Engineer: The surface in question is a patch of strands, loops and nearby helices, mixing aromatic and charged side chains, on a nucleotide modification associated domain-containing protein from Actinomycetes. The binder covering it is an antibody Fv.

The target is: MNTEMLAEMTRPTTEKALKKATRFQGNMMPVGEWIIATRWAWNFEREAMGYQAFCYRYTTAERGETASIRLAISSTEDHEDFTSQAEAGAWAMGMILAD

The starting design is: VH: QVQLVQSGAEVKKPGASVKVSCKASGYTYTRYFMNWVRQAPRQGLEWMGMILFSTGKARYAQKFKDRVTMTRDTSTSTVYMELSSLRSEDTAVYYCARAKSYDSPEILQYWGQGTLVTVSS VL: DIVMTQTPLSLSVTPGQPASISCRSSESALNRDGNNHLYWYLHKPGQPPQLLIYLASNRQSGVPDRFSGSGSGTDFTLKISRVEAEDVGVYYCMQYKEGTFTFGGGTKVEIK

Backbone model:
């Protein structure tokens, strides 16, 4: 678990707030309390481009109007990347279901 | 709050090397990108490369790849940039800049104070 | 290597008037993930550079709505609808591609 998650205690109230908080557009899928995102990016270990997957989690808080999201799971932390966006998304789905 | 404190100004001769340090504080996590960006007098910003602090792996701009080495020391939370075979055109202010978050390496949110490196004969 | 060309090199603007800065890249900023990885930074005198616009058109948190970014592919524009004294500085576009970043040459904005 990322220590930055413990500092965020709010939940997004709109899709716009979600997009601002994650800095990704068009690549996000909300799944319950999670947001799955994918990205085409440099893999420092492989020294090559690949699709990476990220799972963000809403911070649940007593505040009513604003929510924050934080990176909780990353495919690059497990030293994985993928040749397709669909494969990256499927990996992320598997991770949040196992959680 | 995140703070980046760089080593002091340096004066070097052509052909020498310089190693600039950037000490991070205000957080304990190690999964972040640190970038080096320089600005020569009356010139624009120039990205030199970045290092993933957690693994020490780096990627360099093509212009610098044969002369720059970026390293880190996990025990001191310090990143280093070493530029070798210095020339007069390497006179510049050198900045370390940390990405806002791991998933957004392109968003350079936290900057060091800059280190002036002067190369003169 | 990617070449990022900004025009104009400098602007002298009367306060309250609009400004427009162009950035052209030798390689498309459109990435496989469907986003244009093009960014705008402002380097104010005596301050570190600050991000204004990410992914071509999105304002960073805390950036006034008088700033807007547009464009796709190789051609991008930053507009300031009404320039204020605090907007003085050098504006840079930057592209992320293949794991590296490239800054444009900069556009200096001054108040006249």
């Amino acid at each position: 678990m990322n220590t930055e998650m413990l500092a965020e205690m709010t939940r997004p109230t709109t899709e716009k707030a979600l997009k601002k908080a994650t800095r990704f557009q068009g690549n996000m899928m909300p799944v319950g309390e999670w947001i799955i995102a994918t990205r085409w990016a440099w893999n420092f270990e492989r020294e090559a481009m690949g699709y990476q997957a990220f799972c963000y989690r809403y911070t649940t808080a007593e505040r009513g109007e604003t929510a924050s999201i934080r990176l909780a799971i990353s495919s690059t932390e497990d030293h994985e990347d993928f040749t397709s966006q669909a494969e990256a998304g499927a990996w992320a789905m598997g991770m949040i279901l196992a959680d | 709050q995140v703070q980046l404190v760089q080593s002091g100004a340096e004066v070097k001769k052509p052909g020498a090397s310089v190693k600039v340090s950037c000490k991070a504080s205000g957080y304990t996590y190690t999964r972040y990108f640190m970038n080096w960006v320089r600005q020569a007098p009356r010139q624009g910003l120039e990205w030199m490369g970045m290092i993933l602090f957690s693994t020490g792996k780096a990627r360099y701009a093509q212009k610098f790849k044969d002369r720059v080495t970026m390293t880190r020391d996990t025990s001191t939370s310090t990143v280093y940039m070493e530029l070798s075979s210095l020339r007069s055109e390497d006179t510049a202010v050198y900045y370390c800049a940390r990405a806002k978050s791991y998933d957004s390496p392109e968003i350079l949110q936290y900057w060091g104070q800059g280190t002036l490196v002067t190369v003169s004969s | 290597d990617i070449v990022m060309t900004q025009t104009p090199l400098s602007l002298s603007v009367t306060p309250g008037q609009p400004a427009s800065i162009s950035c052209r890249s030798s390689e498309s900023a459109l990435n496989r993930d469907g986003n244009n990885h093009l960014y705008w930074y402002l380097h104010k005198p005596g301050q570190p550079p600050q991000l204004l616009i990410y992914l071509a058109s999105n304002r960073q948190s805390g950036v006034p709505d008088r700033f807007s970014g547009s464009g796709s592919g190789t051609d991008f524009t930053l507009k300031i609808s009404r320039v204020e004294a605090e907007d003085v500085g050098v504006y840079y576009c930057m592209q992320y591609k293949e794991g590296t970043f490239t800054f444009g040459g900069g556009t200096k904005v001054e108040i006249k």

Analyst: The structures and outcomes I describe are computed predictions, and real binding may differ. Numbering runs sequentially along each chain, with binder residues marked VH or VL.

Engineer: Assume VH A58K is introduced in CDR-H2. Is binding to the target predicted to drop?

Analyst: No, it's predicted to stay level. The alanine only grazes target F44, and so does the lysine. The added length and charge seem to find no partner, so we keep the starting design.

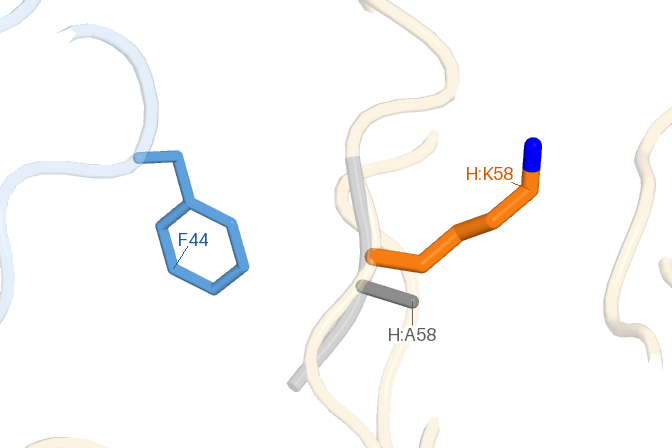
VH A58K beside target F44, with the old side chain in gray, the new one in orange and the target in blue. Here and below, any dashes link polar atoms that lie close in one sampled model; the text counts only contacts that most of the models share.

Engineer: Is VH Y29M, in CDR-H1, an improvement over the starting design?

Analyst: No, it's a predicted step backward. The tyrosine has no consistent contact with the target, and the methionine variant can't be placed reliably, so contacts don't explain the loss. The ring may support the loop's shape, but that is an inference. The tyrosine stays.

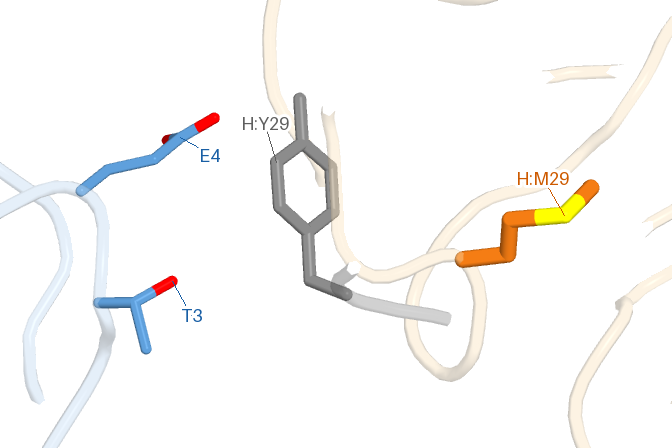
VH Y29M laid onto the earlier design's pose, with target T3 and E4.

Engineer: What happens to binding if we go with VL R32W, in CDR-L1?

Analyst: It's expected to weaken. The arginine lies against target W40, whereas with tryptophan the binding arrangement becomes uncertain. A flexible, positive side chain can pair well with an aromatic ring, and a rigid, bulky replacement may not fit the same space. We keep the arginine.

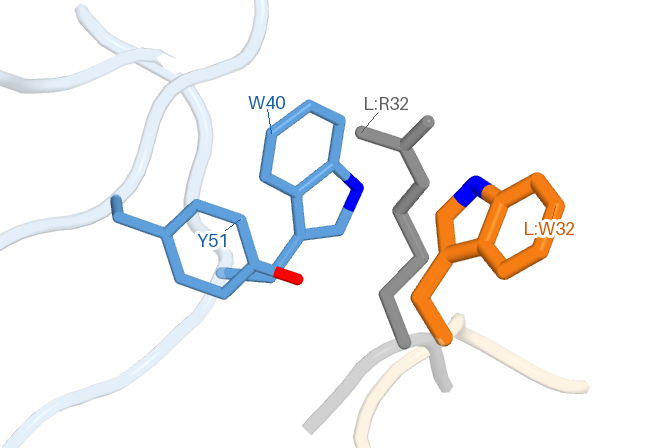
VL R32W with target W40 and Y51.

Engineer: Suppose we put VL N35Y into the same loop. Does predicted binding fall?

Analyst: No, it's predicted to hold steady. The asparagine brushes target Q25 and N27. Tyrosine rests against Q25 and G26 and hydrogen-bonds to the G26 backbone, while VL R32 picks up target Y51. More contact brings no clear benefit here, so the mutation isn't carried forward.

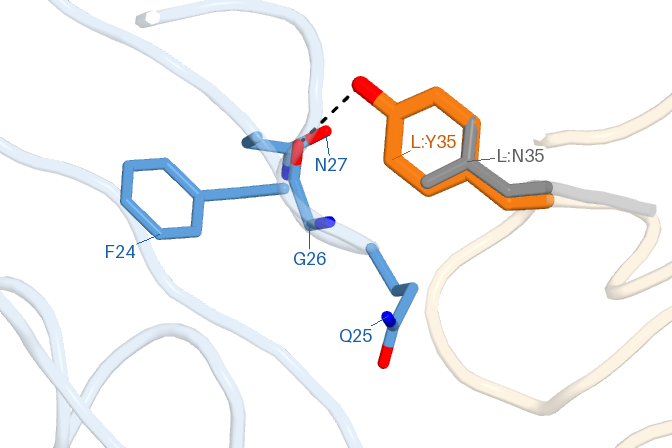
VL N35Y with target F24, Q25, G26 and N27.

Engineer: Does VL H37D, also in CDR-L1, improve on the starting design?

Analyst: Yes, it's a predicted improvement. Neither histidine nor aspartate touches the target consistently, so the effect looks indirect. VH K57 gains a hydrogen bond to the backbone of target E45, while VH Y102, D103 and P105 lose their packing against target F54, F24 and R39, respectively. That suggests a shift in how the binder sits, without clearly explaining the gain. This becomes the best design so far.

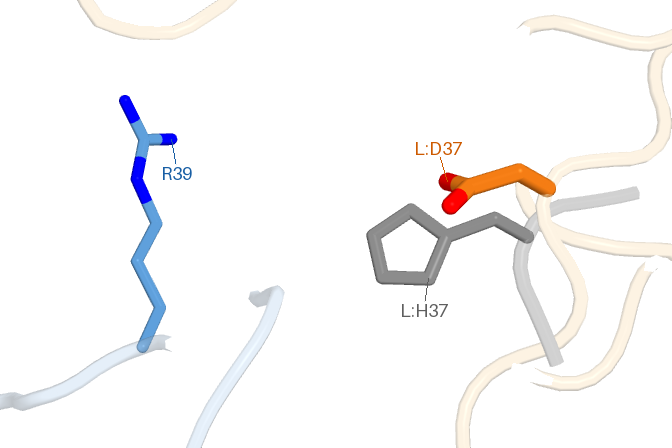
VL H37D with target R39.

Engineer: With that in place, what does VH I107L in CDR-H3 do to binding?

Analyst: Very little; the prediction is roughly unchanged. Leucine settles against target R23, which isoleucine only skims, and VL L55 meets target Q25. However, VH L52 loses target F44, and VH K57 loses its bond to the target E45 backbone. The changes may cancel out, and isoleucine stays.

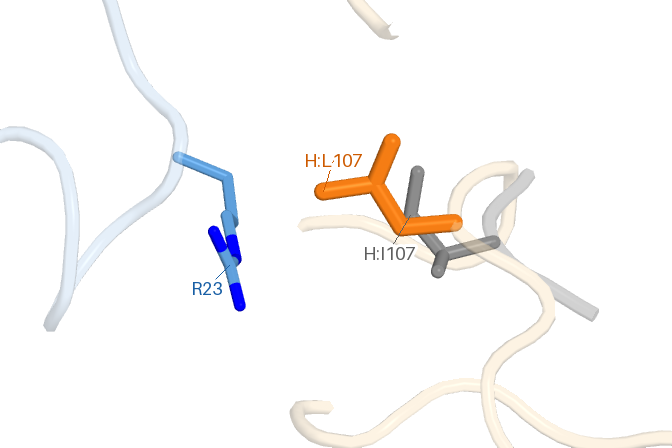
VH I107L with target R23.

Engineer: Assume the framework mutation VL Y54G is made. Is binding expected to drop?

Analyst: No, it's expected to stay level. In the best design so far, this tyrosine makes only glancing contact with target K19, and glycine makes no lasting contact. The ring apparently contributes little at this stage, but removing it gains nothing, so it remains.

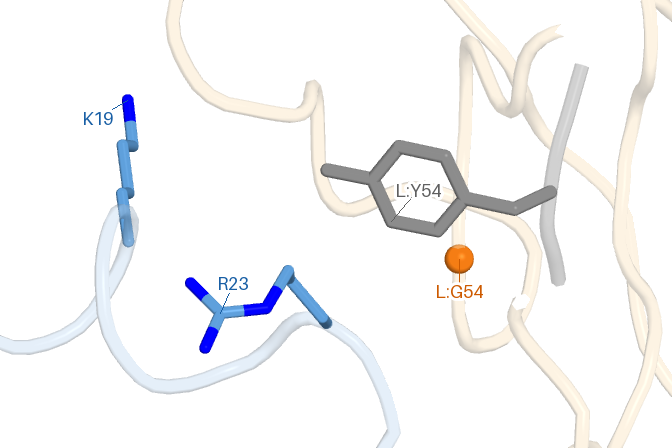
VL Y54G with target K19 and R23.

Engineer: Is VL E98Y, in CDR-L3, an improvement over the best design so far?

Analyst: No, it's predicted to be on par. Glutamate lies against target W42 and M49, while tyrosine keeps only M49. An aromatic ring might seem suited to those neighbours, but it shows no advantage, and we keep the glutamate.

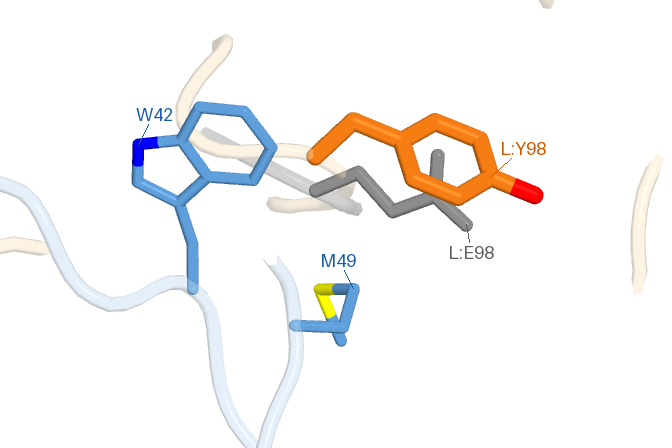
VL E98Y with target W42 and M49.

Engineer: What happens if this round's mutation is VH D103H, in CDR-H3?

Analyst: Predicted binding gets far weaker. Aspartate sits against target F54 and L71, hydrogen-bonds to Y56 and makes a backbone hydrogen bond with R39. Histidine keeps both bonds, but packs against Y56 in place of F54 and L71. The site probably needs aspartate's compact shape, its negative charge, or both, so preserving hydrogen bonds isn't enough. Aspartate stays.

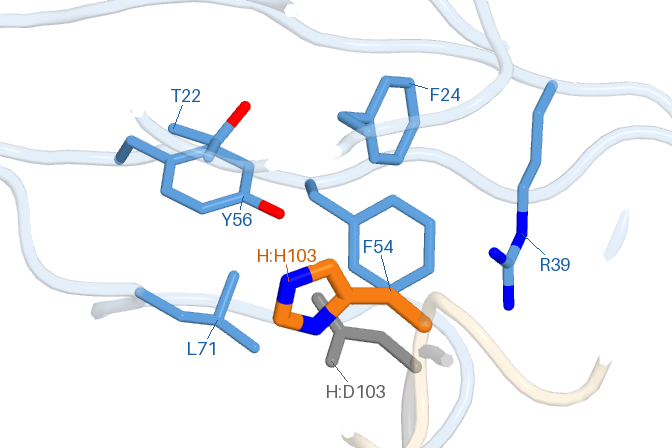
VH D103H with target R39, F54, Y56 and L71.

Engineer: Say we introduce VL D33N in CDR-L1. Is binding predicted to fall?

Analyst: No, it's predicted to rise sharply. Like aspartate, asparagine touches target R39 and W40 and hydrogen-bonds to the W40 backbone, but it also reaches Q25 and G26. Around it, VL N31 and VL D37 gain hydrogen bonds to target Q25, and VH K100 gains one to the backbone of target T22.

Engineer: Why would such a small change matter?

Analyst: Asparagine keeps the size, removes the charge and adds a hydrogen-bond donor. With VL D37 in the same loop, losing a negative charge plausibly eases repulsion and lets the loop settle around target Q25. VL D33N joins VL H37D in the best design so far.

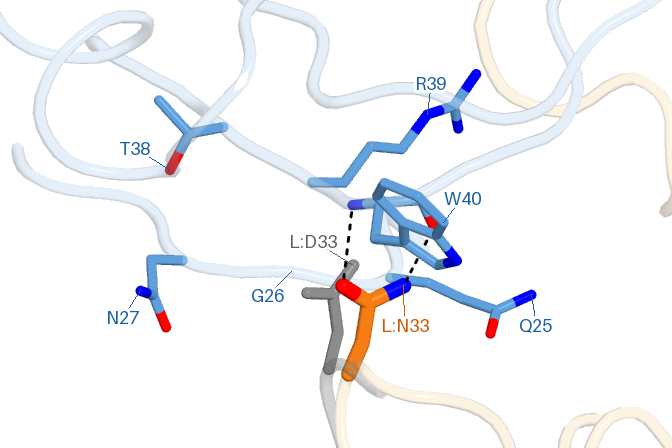
VL D33N with target Q25, G26, R39 and W40.

Engineer: Is VH S104V, in CDR-H3, an improvement on that design?

Analyst: Yes, modelled binding improves. Serine hydrogen-bonds to the backbone of target T22. Valine gives that up and nestles against target R23, while VL N35 gains a hydrogen bond to target Q25. Arginine's long carbon stem can offer a nonpolar surface, which may be why valine suits this spot. We carry it forward.

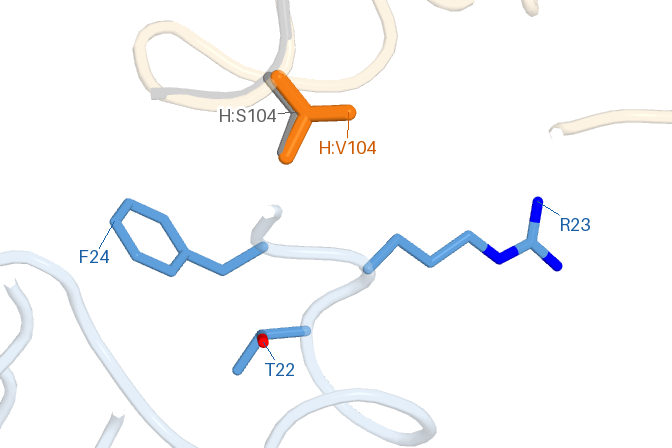
VH S104V with target T22, R23 and F24.

Engineer: What happens to binding with VH Y102K, in the same loop?

Analyst: It's predicted to weaken. Tyrosine rests on target L71 and hydrogen-bonds to T76. Lysine keeps a bond to T76 and adds salt bridges to target E45 and E77, but leaves L71, and VL E98 loses target M49. Charged groups must shed water to pair up, so the bridges may not repay the lost packing. Tyrosine stays.

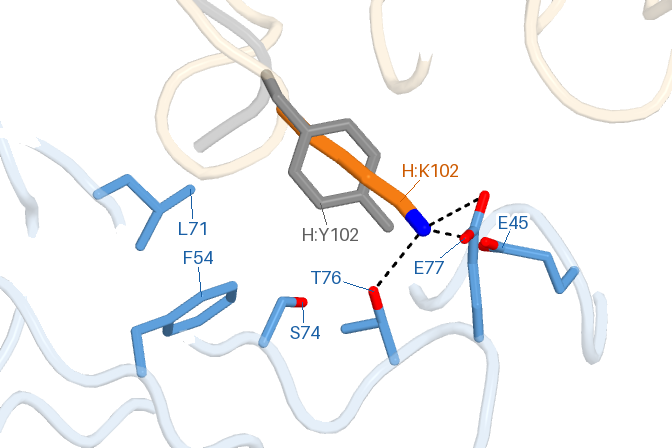
VH Y102K with target E45, L71, T76 and E77.

Engineer: Assume VH K57M goes into CDR-H2. Is a drop in binding predicted?

Analyst: No, it's predicted to stay about the same. Lysine touches target F44, forms a salt bridge with E47 and hydrogen-bonds to the E45 backbone. Methionine lies against all three without those polar links. Packing seems able to stand in for them here, but with no gain we retain lysine.

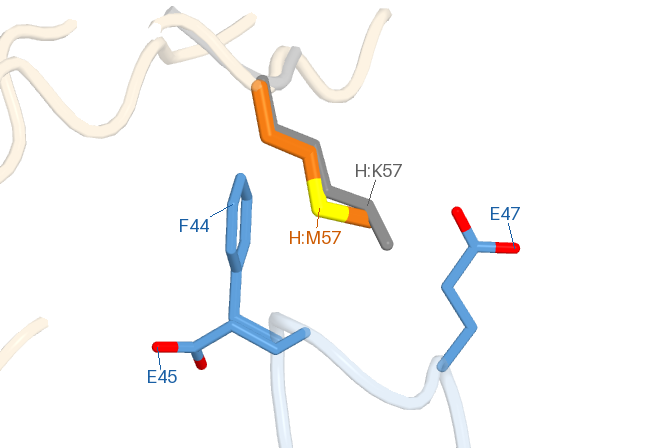
VH K57M with target F44, E45 and E47.

Engineer: Does VH Y102R improve on the best design so far?

Analyst: No, the prediction is a step backward. Arginine packs against target E77 and forms a salt bridge with it, but gives up tyrosine's contacts with L71 and T76. VL E98 again loses target M49. Both positive replacements leave L71 for acidic partners, which suggests the ring's packing is worth more. We keep tyrosine.

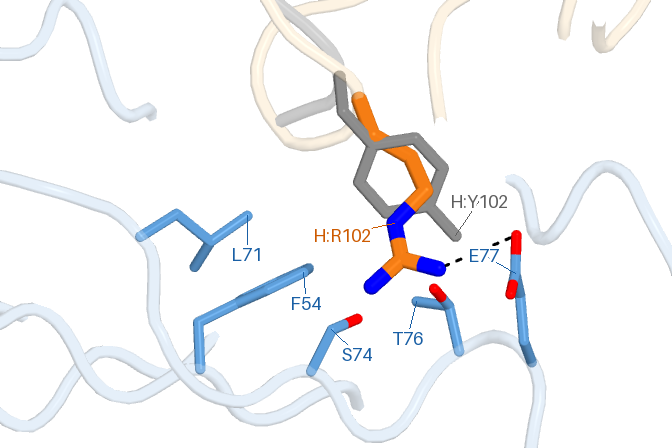
VH Y102R with target L71, T76 and E77.

Engineer: What happens to binding if we go with VH A58L, in CDR-H2?

Analyst: Nothing really; computed binding is roughly unchanged. Leucine loses alanine's faint contact with target F44. VH K57 trades its hydrogen bond to target E45 for packing, VH P105 meets target F44 as VH L52 leaves it, and VL N33 touches target R39. As with lysine, a larger side chain seems to have little to grip here, so alanine stays.

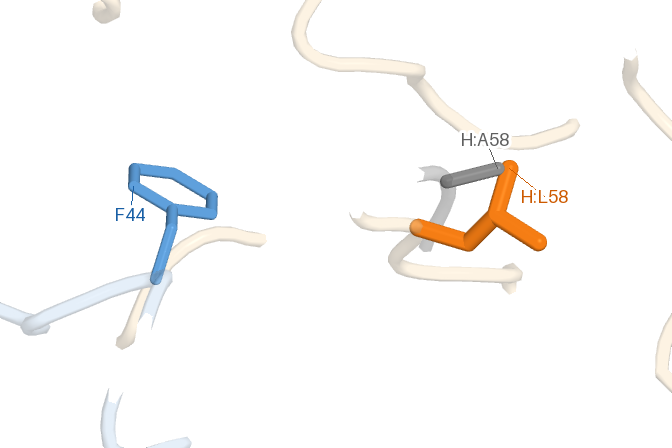
VH A58L with target F44.

Engineer: Which design comes out best overall?

Analyst: The one carrying VL H37D, VL D33N and VH S104V. It's predicted to bind far better than the start, and its interface is modelled with confidence.

Its sequence is: VH: QVQLVQSGAEVKKPGASVKVSCKASGYTYTRYFMNWVRQAPRQGLEWMGMILFSTGKARYAQKFKDRVTMTRDTSTSTVYMELSSLRSEDTAVYYCARAKSYDVPEILQYWGQGTLVTVSS VL: DIVMTQTPLSLSVTPGQPASISCRSSESALNRNGNNDLYWYLHKPGQPPQLLIYLASNRQSGVPDRFSGSGSGTDFTLKISRVEAEDVGVYYCMQYKEGTFTFGGGTKVEIK

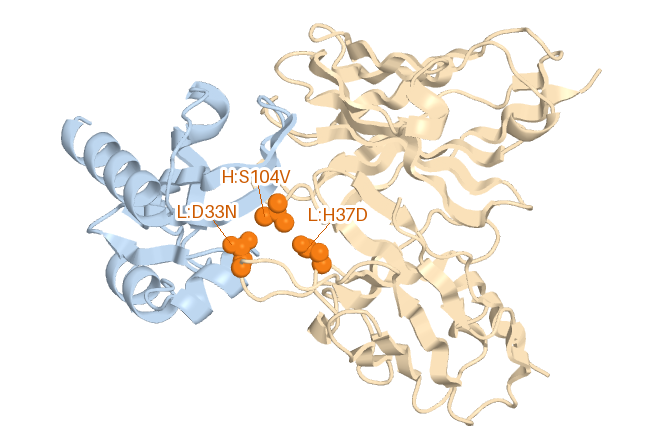
The whole final complex, with the target in pale blue, the binder in pale orange, and VL H37D, VL D33N and VH S104V as orange spheres.

Engineer: So what does this target want from a binder?

Analyst: In CDR-H3, the predictions favor tyrosine at VH 102 against target L71 and T76, a compact aspartate at VH 103 beside target R39, F54 and Y56, and a small nonpolar valine at VH 104 against target R23.

In CDR-L1, they favor arginine at VL 32 against target W40, neutral asparagine at VL 33 bonding to the W40 backbone, and aspartate at VL 37, which joins VL N31 and N35 in hydrogen-bonding to target Q25. VH F33, M50, L52 and R59 surround target F44, though no round tests them.

The mutations tried at VH 57, 58 and 107 and at VL 35, 54 and 98 make little predicted difference. The predictions argue against histidine at VH 103 above all, and also against tryptophan at VL 32, methionine at VH 29, and trading the ring at VH 102 for a positive charge.